# Mutating a minibinder against a LAGLIDADG endonuclease

Target, a LAGLIDADG endonuclease from leotiomyceta (possibly one domain): MRLIAGTVTNMGVKRSLFTKVSCRKLHSSPNQQERLNKLVQDENYKFWLGGFVEGEGSLVVSLVKNPRVTHGLALQPEFNVVQHENGIDILYSLQAIFEAKGSVHKKSGSQDVWVYSLKGTQNLHTLVLPFFNKYVITYSSKFKGEVFYKFSLIINKLNDNRNKTFSKEEIIDLIKLVYSYNPDTKGKSRKRTLQETIDIINQNT

Starting binder: GDDEFERLIREVERLLRRLIYDPDDEEAEARAAALLARLAAQAAGSGDAERERRVREAIEWYAELMASRGRDDDDDDRFRL

This is the structural model for those sequences.
């Protein structure tokens, strides 16, 4: 039970907050955690996992509308891996190698599909970028290397400026970079054109 | 004192902004919750309606962040690189 749940009850918002928070994050059992912690220290296993991540991992940037953010739009980078339930131990290995950070959860609307998801600019900068550099990119295709390089540019810019407010121009430059990577999402139209997204930034100043 | 309340509420706001960008930051989540509990206790005993309002708004913001953590938003645009 979280301290805020008790406090929030006194302020009238208890039930929704408490239920949502309590359901989100899974970890392996204590015995399995000990085994996984040893396994992810093995250099051979890390290179195997790097090959797995090259094939199965996704580098994602979400543009999230949020009125509490300067300029109204947040860039939310993410690393994730999707697996059938039969491969859930690999998701727990990723969680272990990334210092128990990130979530393992069932994909919404699916019976047997699970996700490891790691967000947060600092997490990605300190954990994911070094893992890719050492265990993934050396052996990956040129295309995947270019994708990772562009993702790294976004992460580095966000990390270098995490303690200050981005200017409108800086955010627009990042948004242009994001749009340049993926103009066609598997035949699916974007929710917004690049110009419509820039307009959000310009109208929120 | 008044300086302590202002310092703590600003620290909560900083943590909540961090949680926008990293919803799974367990340390920030736990610290924000602990600070909100302290602030709620201080505000309830103070008789200061403005303090009570600021704490209530921060708690509502915290609740919004926790509620949205497992949901895709229709307004989000997601770029798989």
């Amino acid at each position: 039970m979280r301290l805020i749940a008790g406090t929030v009850t006194n302020m009238g918002v208890k039930r929704s907050l408490f239920t949502k928070v309590s359901c989100r994050k899974l970890h392996s059992s204590p015995n399995q955690q000990e085994r996984l912690n040893k396994l992810v220290q093995d250099e051979n296993y890390k290179f195997w996992l790097g090959g797995f991540v090259e094939g199965e991992g996704s580098l994602v940037v979400s543009l999230v509308k949020n009125p509490r953010v300067t300029h109204g739009l947040a860039l939310q980078p993410e690393f994730n891996v999707v697996q059938h339930e039969n491969g859930i131990d690999i998701l727990y290995s990723l969680q272990a190698i990334f210092e128990a950070k990130g979530s393992v959860h069932k994909k919404s609307g699916s019976q047997d599909v699970w996700v490891y998801s790691l967000k947060g600019t600092q997490n990605l900068h300190t954990l994911v970028l070094p893992f890719f550099n050492k265990y993934v990119i050396t052996y990956s295709s040129k295309f995947k290397g270019e994708v990772f390089y562009k993702f790294s540019l976004i992460i580095n810019k966000l990390n270098d400026n995490r303690n200050k407010t981005f200017s409108k121009e800086e955010i627009i430059d990042l948004i242009k970079l994001v749009y340049s990577y993926n103009p066609d999402t598997k035949g699916k139209s974007r929710k917004r054109t690049l110009q419509e997204t820039i307009d959000i930034i310009n109208q929120n100043t | 004192g008044d300086d302590e309340f202002e310092r703590l509420i600003r620290e909560v706001e900083r943590l909540l902004r961090r949680l926008i960008y990293d919803p799974d930051d367990e340390e920030a989540e736990a610290r924000a919750a602990a600070l909100l509990a302290r602030l709620a206790a201080q505000a309830a005993g103070s008789g200061d309606a403005e303090r009570e309002r600021r704490v209530r708004e921060a708690i509502e913001w915290y609740a919004e962040l926790m509620a949205s953590r497992g949901r895709d938003d229709d307004d989000d645009d997601r770029f798989r690189l």

All structures and binding outcomes here were computed, not measured.

## Step 1: L81S

The binder's C-terminal L81 lay against target F151 and Y181, its backbone hydrogen-bonded to L59. Serine was predicted to be deleterious. The variant could not be placed reliably on the target, suggesting that this aromatic patch needed a larger hydrophobic partner.

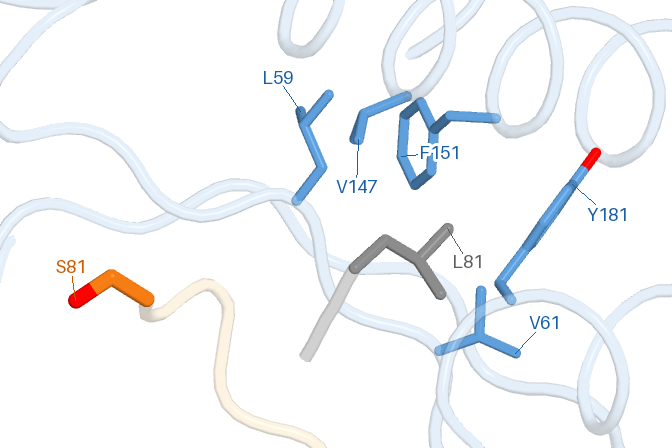
L81S, overlaid on the parent's pose, near L59, F151 and Y181, with the old side chain gray, the new one orange and target residues blue. Here and below, any dashes link polar atoms that lie close in one sampled model; the text follows the consensus of the predictions, so the two can differ.

## Step 2: R56E

R56, in the binder's third helix, rested against target M11. Glutamate scored below the parent sequence. It made no lasting contact, and the binder shifted, losing its hydrogen bond to target N123. The shorter side chain may have been unable to cover the methionine.

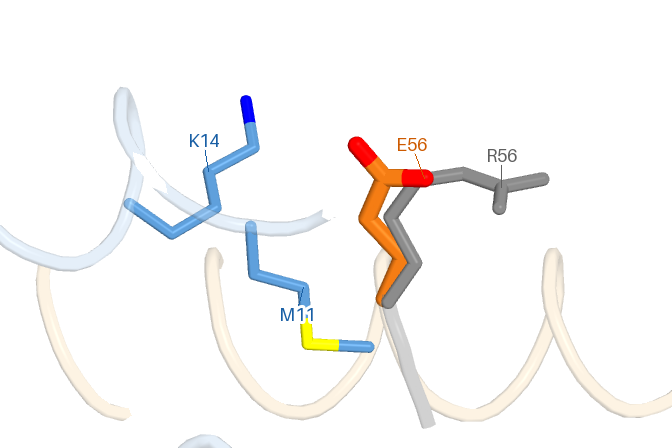
R56E near target M11 and K14.

## Step 3: A37L

A37, in the binder's second helix, had no persistent target contact. The mutation to leucine was predicted to be neutral and was not kept. L37 reached target M1, I4 and F18, but this extra hydrophobic contact near the target's N-terminus apparently counted for little.

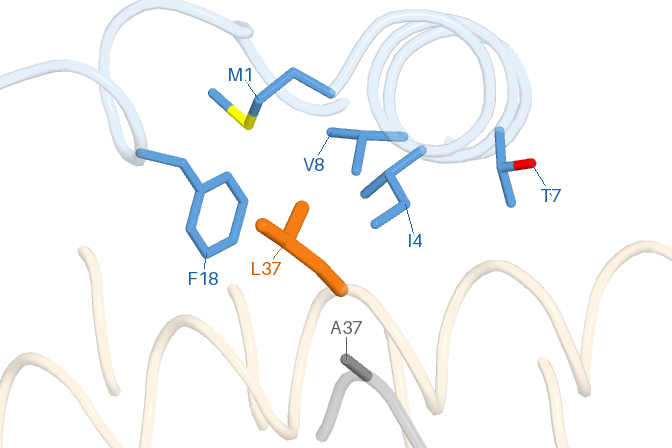
A37L near target M1, I4 and F18.

## Step 4: R17E

R17, in the binder's first helix, only grazed target R68. R17E ranked higher and became the parent sequence. In a shifted pose, glutamate lay against target V69 and T70 and hydrogen-bonded to T70's side chain and backbone. These bonds, and the removal of a positive charge near R68, probably explained the gain.

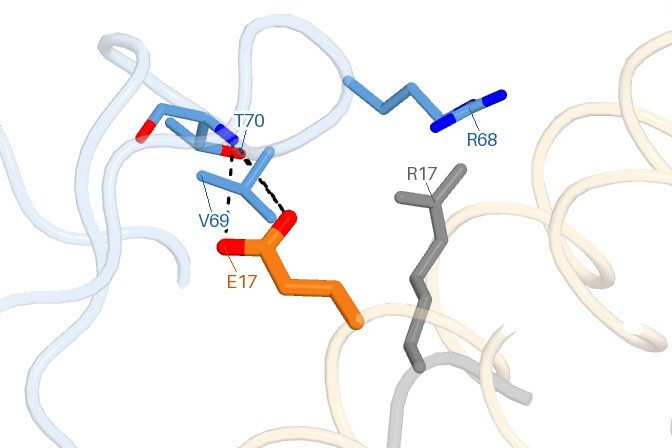
R17E beside target R68, V69 and T70.

## Step 5: F79M

Binder F79 paired its backbone with the target strand at V61, while its ring met L63, V178, Y179 and R190. Methionine scored level with the parent sequence, which was retained. M79 preserved these contacts, so an aromatic ring seemed dispensable.

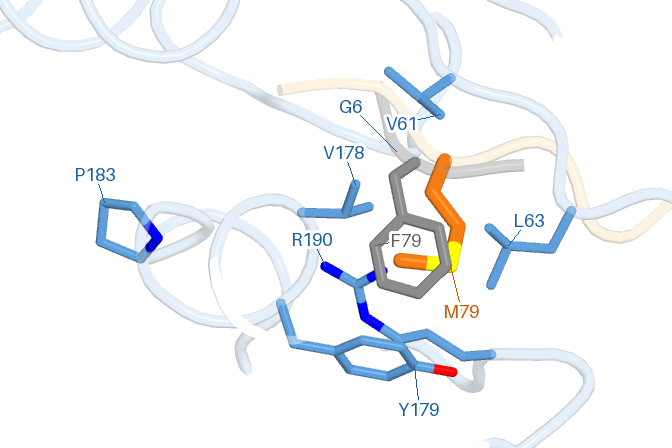
F79M among target V61, L63, V178, Y179 and R190.

## Step 6: D24I, R78W and F79L

Binder loop residue D24 formed a salt bridge with target K25 and a hydrogen bond with N123. In the binder's strand, R78 touched target V60 and bridged to E78, while F79 paired with V61.

The combined predicted effect was negative. I24 only brushed target K119 and G120, W78 kept V60 but lost the salt bridge, and L79 met V178 and Y181 without pairing to V61. A disrupted strand was a plausible cause, though no mutation was tested alone.

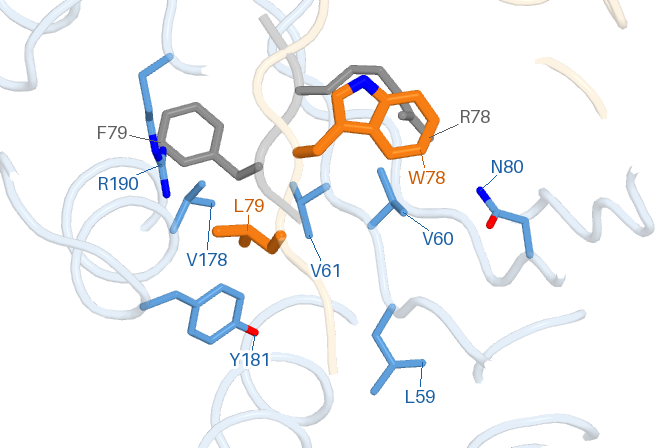
R78W and F79L near target V60, V61, V178 and Y181.

## Step 7: E64Q

E64, in the binder's third helix, formed a salt bridge with target R68. Glutamine left the ranking essentially unchanged and was dropped. Q64 had no stable target contact, implying that the bridge contributed little.

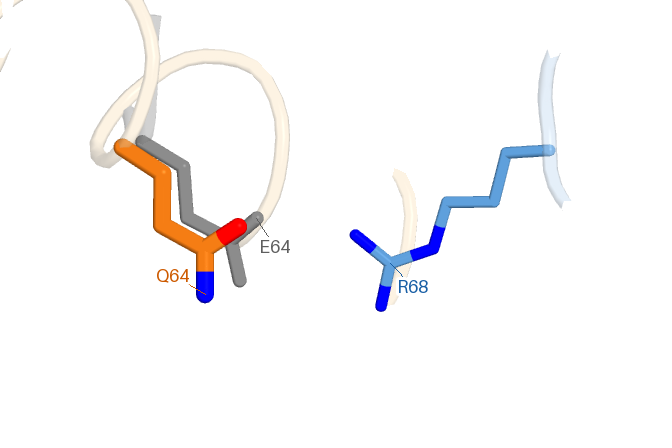
E64Q near target R68.

## Step 8: D24Y

Binder D24 still made its polar contacts with target K25 and N123. With tyrosine, the design scored far above the parent sequence and replaced it.

Y24 leaned against target K119, perhaps laying its ring along the lysine's aliphatic stem. The binder also moved, bringing its I20 to target V69, Y21 to F166 and D22 to G120. Those same contacts had appeared in step 6, so they did not by themselves ensure a gain.

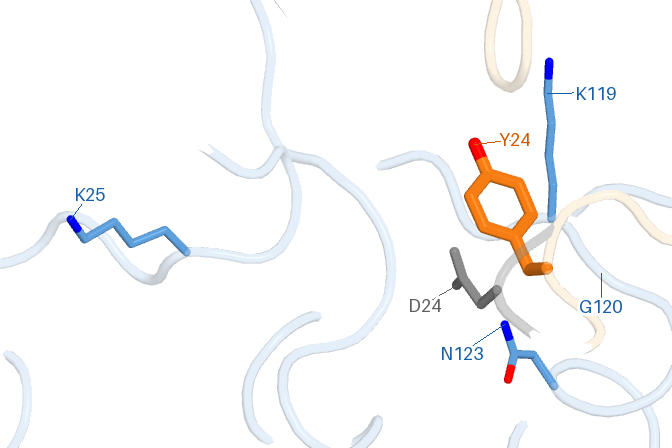
D24Y near target K25, K119, G120 and N123.

## Step 9: Y21W

Y21, in the binder's first helix, sat against target A74, L158 and F166. Tryptophan ranked alongside the parent sequence and was not adopted. It additionally reached target V69, L75 and I171, but hydrogen bonds to N163 and Q122 disappeared elsewhere, possibly offsetting the broader hydrophobic contact.

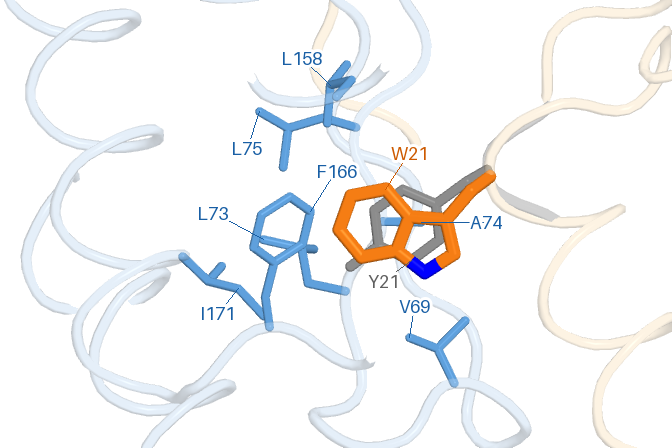
Y21W among target A74, L75, L158, F166 and I171.

## Step 10: F79I

Binder F79 still occupied the site lined by target L63, V178, Y179 and R190. Isoleucine was predicted to be neutral, so phenylalanine stayed. I79 lost R190 but kept the other contacts and the V61 pairing. As with methionine, a hydrophobic side chain seemed sufficient provided the strand remained paired.

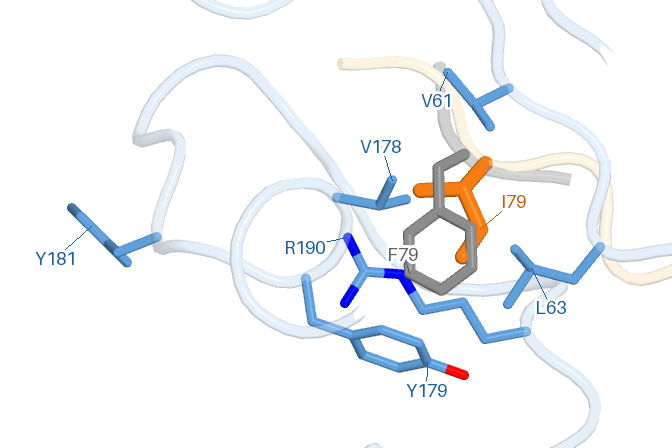
F79I near target V61, L63, V178, Y179 and R190.

## Step 11: G70W

G70, in the loop after the binder's third helix, hydrogen-bonded through its backbone to target K119. Tryptophan scored far below the parent sequence. The binder shifted, and W70 met target G102 and S103 instead. The loop may have needed glycine's small size or backbone freedom.

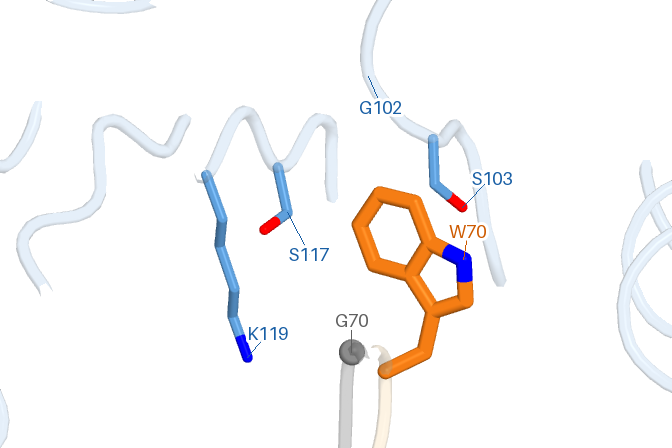
G70W near target G102, S103 and K119.

## Step 12: A33Q, A37E and M66R

Binder A33 and A37, in the second helix, and M66, in the third, all lacked lasting target contacts. Together, the mutations were predicted to be deleterious. Q33 touched target F18, R66 hydrogen-bonded to its backbone, and E37 stayed unengaged. The pose changed, separating binder I20 from target V69 and Y21 from F166. That exchange may have been costly, but no single mutation could be blamed.

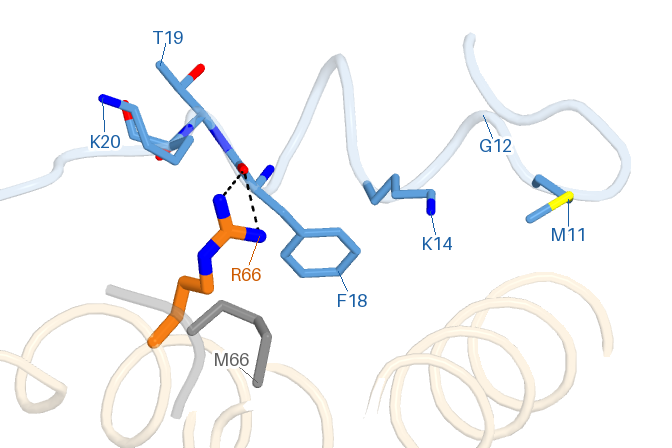
M66R near target F18, T19 and K20.

## Step 13: I20V, W61F and D76A

Binder I20, in the first helix, touched target V69 and hydrogen-bonded through its backbone to Q76. W61, in the third helix, lay against target R68, and loop residue D76 against V64.

The predicted effect was positive, and this variant became the parent sequence. The smaller side chains kept those contacts, and V20 added target N66. Nearby, binder D75 gained a salt bridge to target K65, and D77 reached R192. A closer fit may have helped, although the individual contributions were not separated.

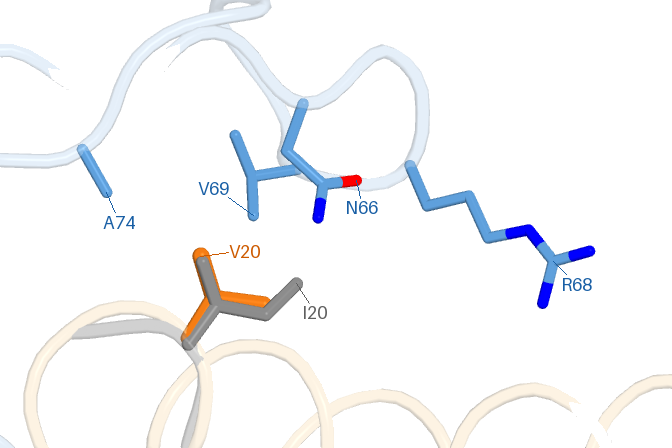
I20V near target N66, R68, V69 and A74.

## Step 14: A76R

Binder A76 touched target V64. Arginine scored about the same as the parent sequence and was not carried forward. It added hydrogen bonds to target S62 and Q76, but its charge approached K119, and binder D75 lost its bridge to K65. These changes may have cancelled out.

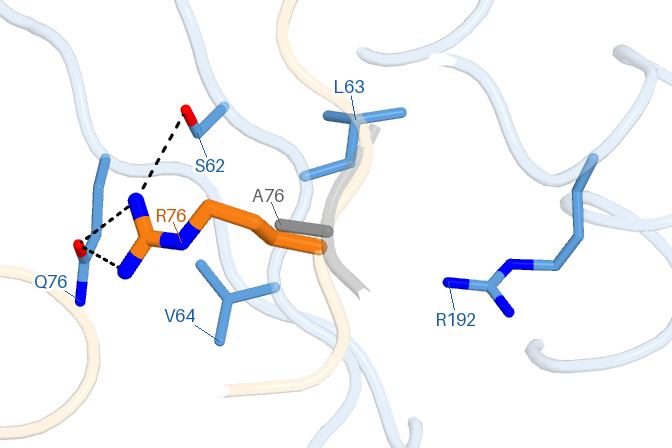
A76R near target S62, V64 and Q76.

## Step 15: Y21N, F61I and R69N

Binder Y21 contacted target A74, L75, L158 and F166. In the binder's third helix, F61 rested against target R68, and R69 skimmed K119.

This combination ranked far lower than the parent sequence. N21 made only glancing contacts, I61 and N69 made none that lasted, and the shifted binder lost E17's hold on target V69 and T70. Removing both aromatic rings was a likely cause, though their effects could not be separated from each other or from R69N.

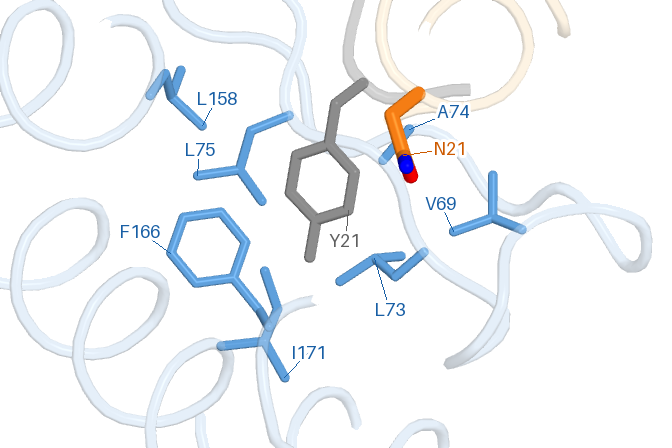
Y21N near target V69, A74, L75, L158 and F166.

## The resulting design

The best design came from step 13 and carried R17E, I20V, D24Y, W61F and D76A. It ranked far higher than the starting binder, with a confidently predicted interface.

Its sequence: GDDEFERLIREVERLLERLVYDPYDEEAEARAAALLARLAAQAAGSGDAERERRVREAIEFYAELMASRGRDDDDADRFRL

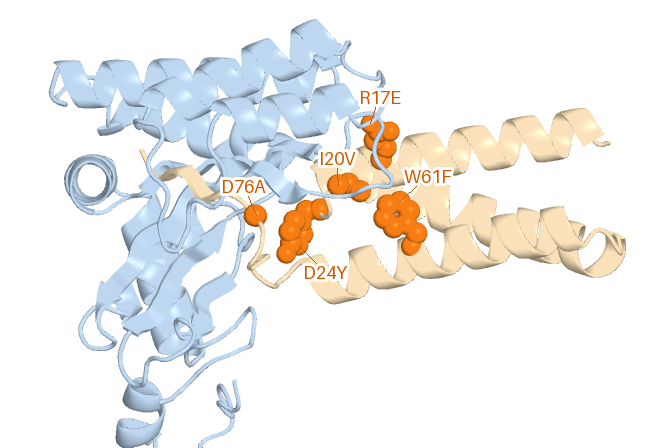
The final complex, with the target pale blue, the binder pale orange and side chains differing from the start as orange spheres.

## What this target wants from a binder

The predictions favored a C-terminal binder segment whose backbone paired with target L59, V61 and L63. Position 79 accepted phenylalanine, methionine or isoleucine, and position 81 favored hydrophobic leucine over serine against target F151 and Y181. In the best model, binder R78 bridged to target E78, while acidic D75 and D77 engaged the basic patch formed by K65 and R192.

Around the first helix, the predictions favored glutamate at 17 for target T70, a large aromatic at 21 for L158 and F166, and tyrosine at 24 for K119. Valine at 20, phenylalanine at 61 and alanine at 76 were favored as a group.

They argued against bulk at G70, glutamate at 56, and combinations that unpaired the strand or removed the rings at 21 and 61. Extra contacts with the target's N-terminal region brought no predicted benefit.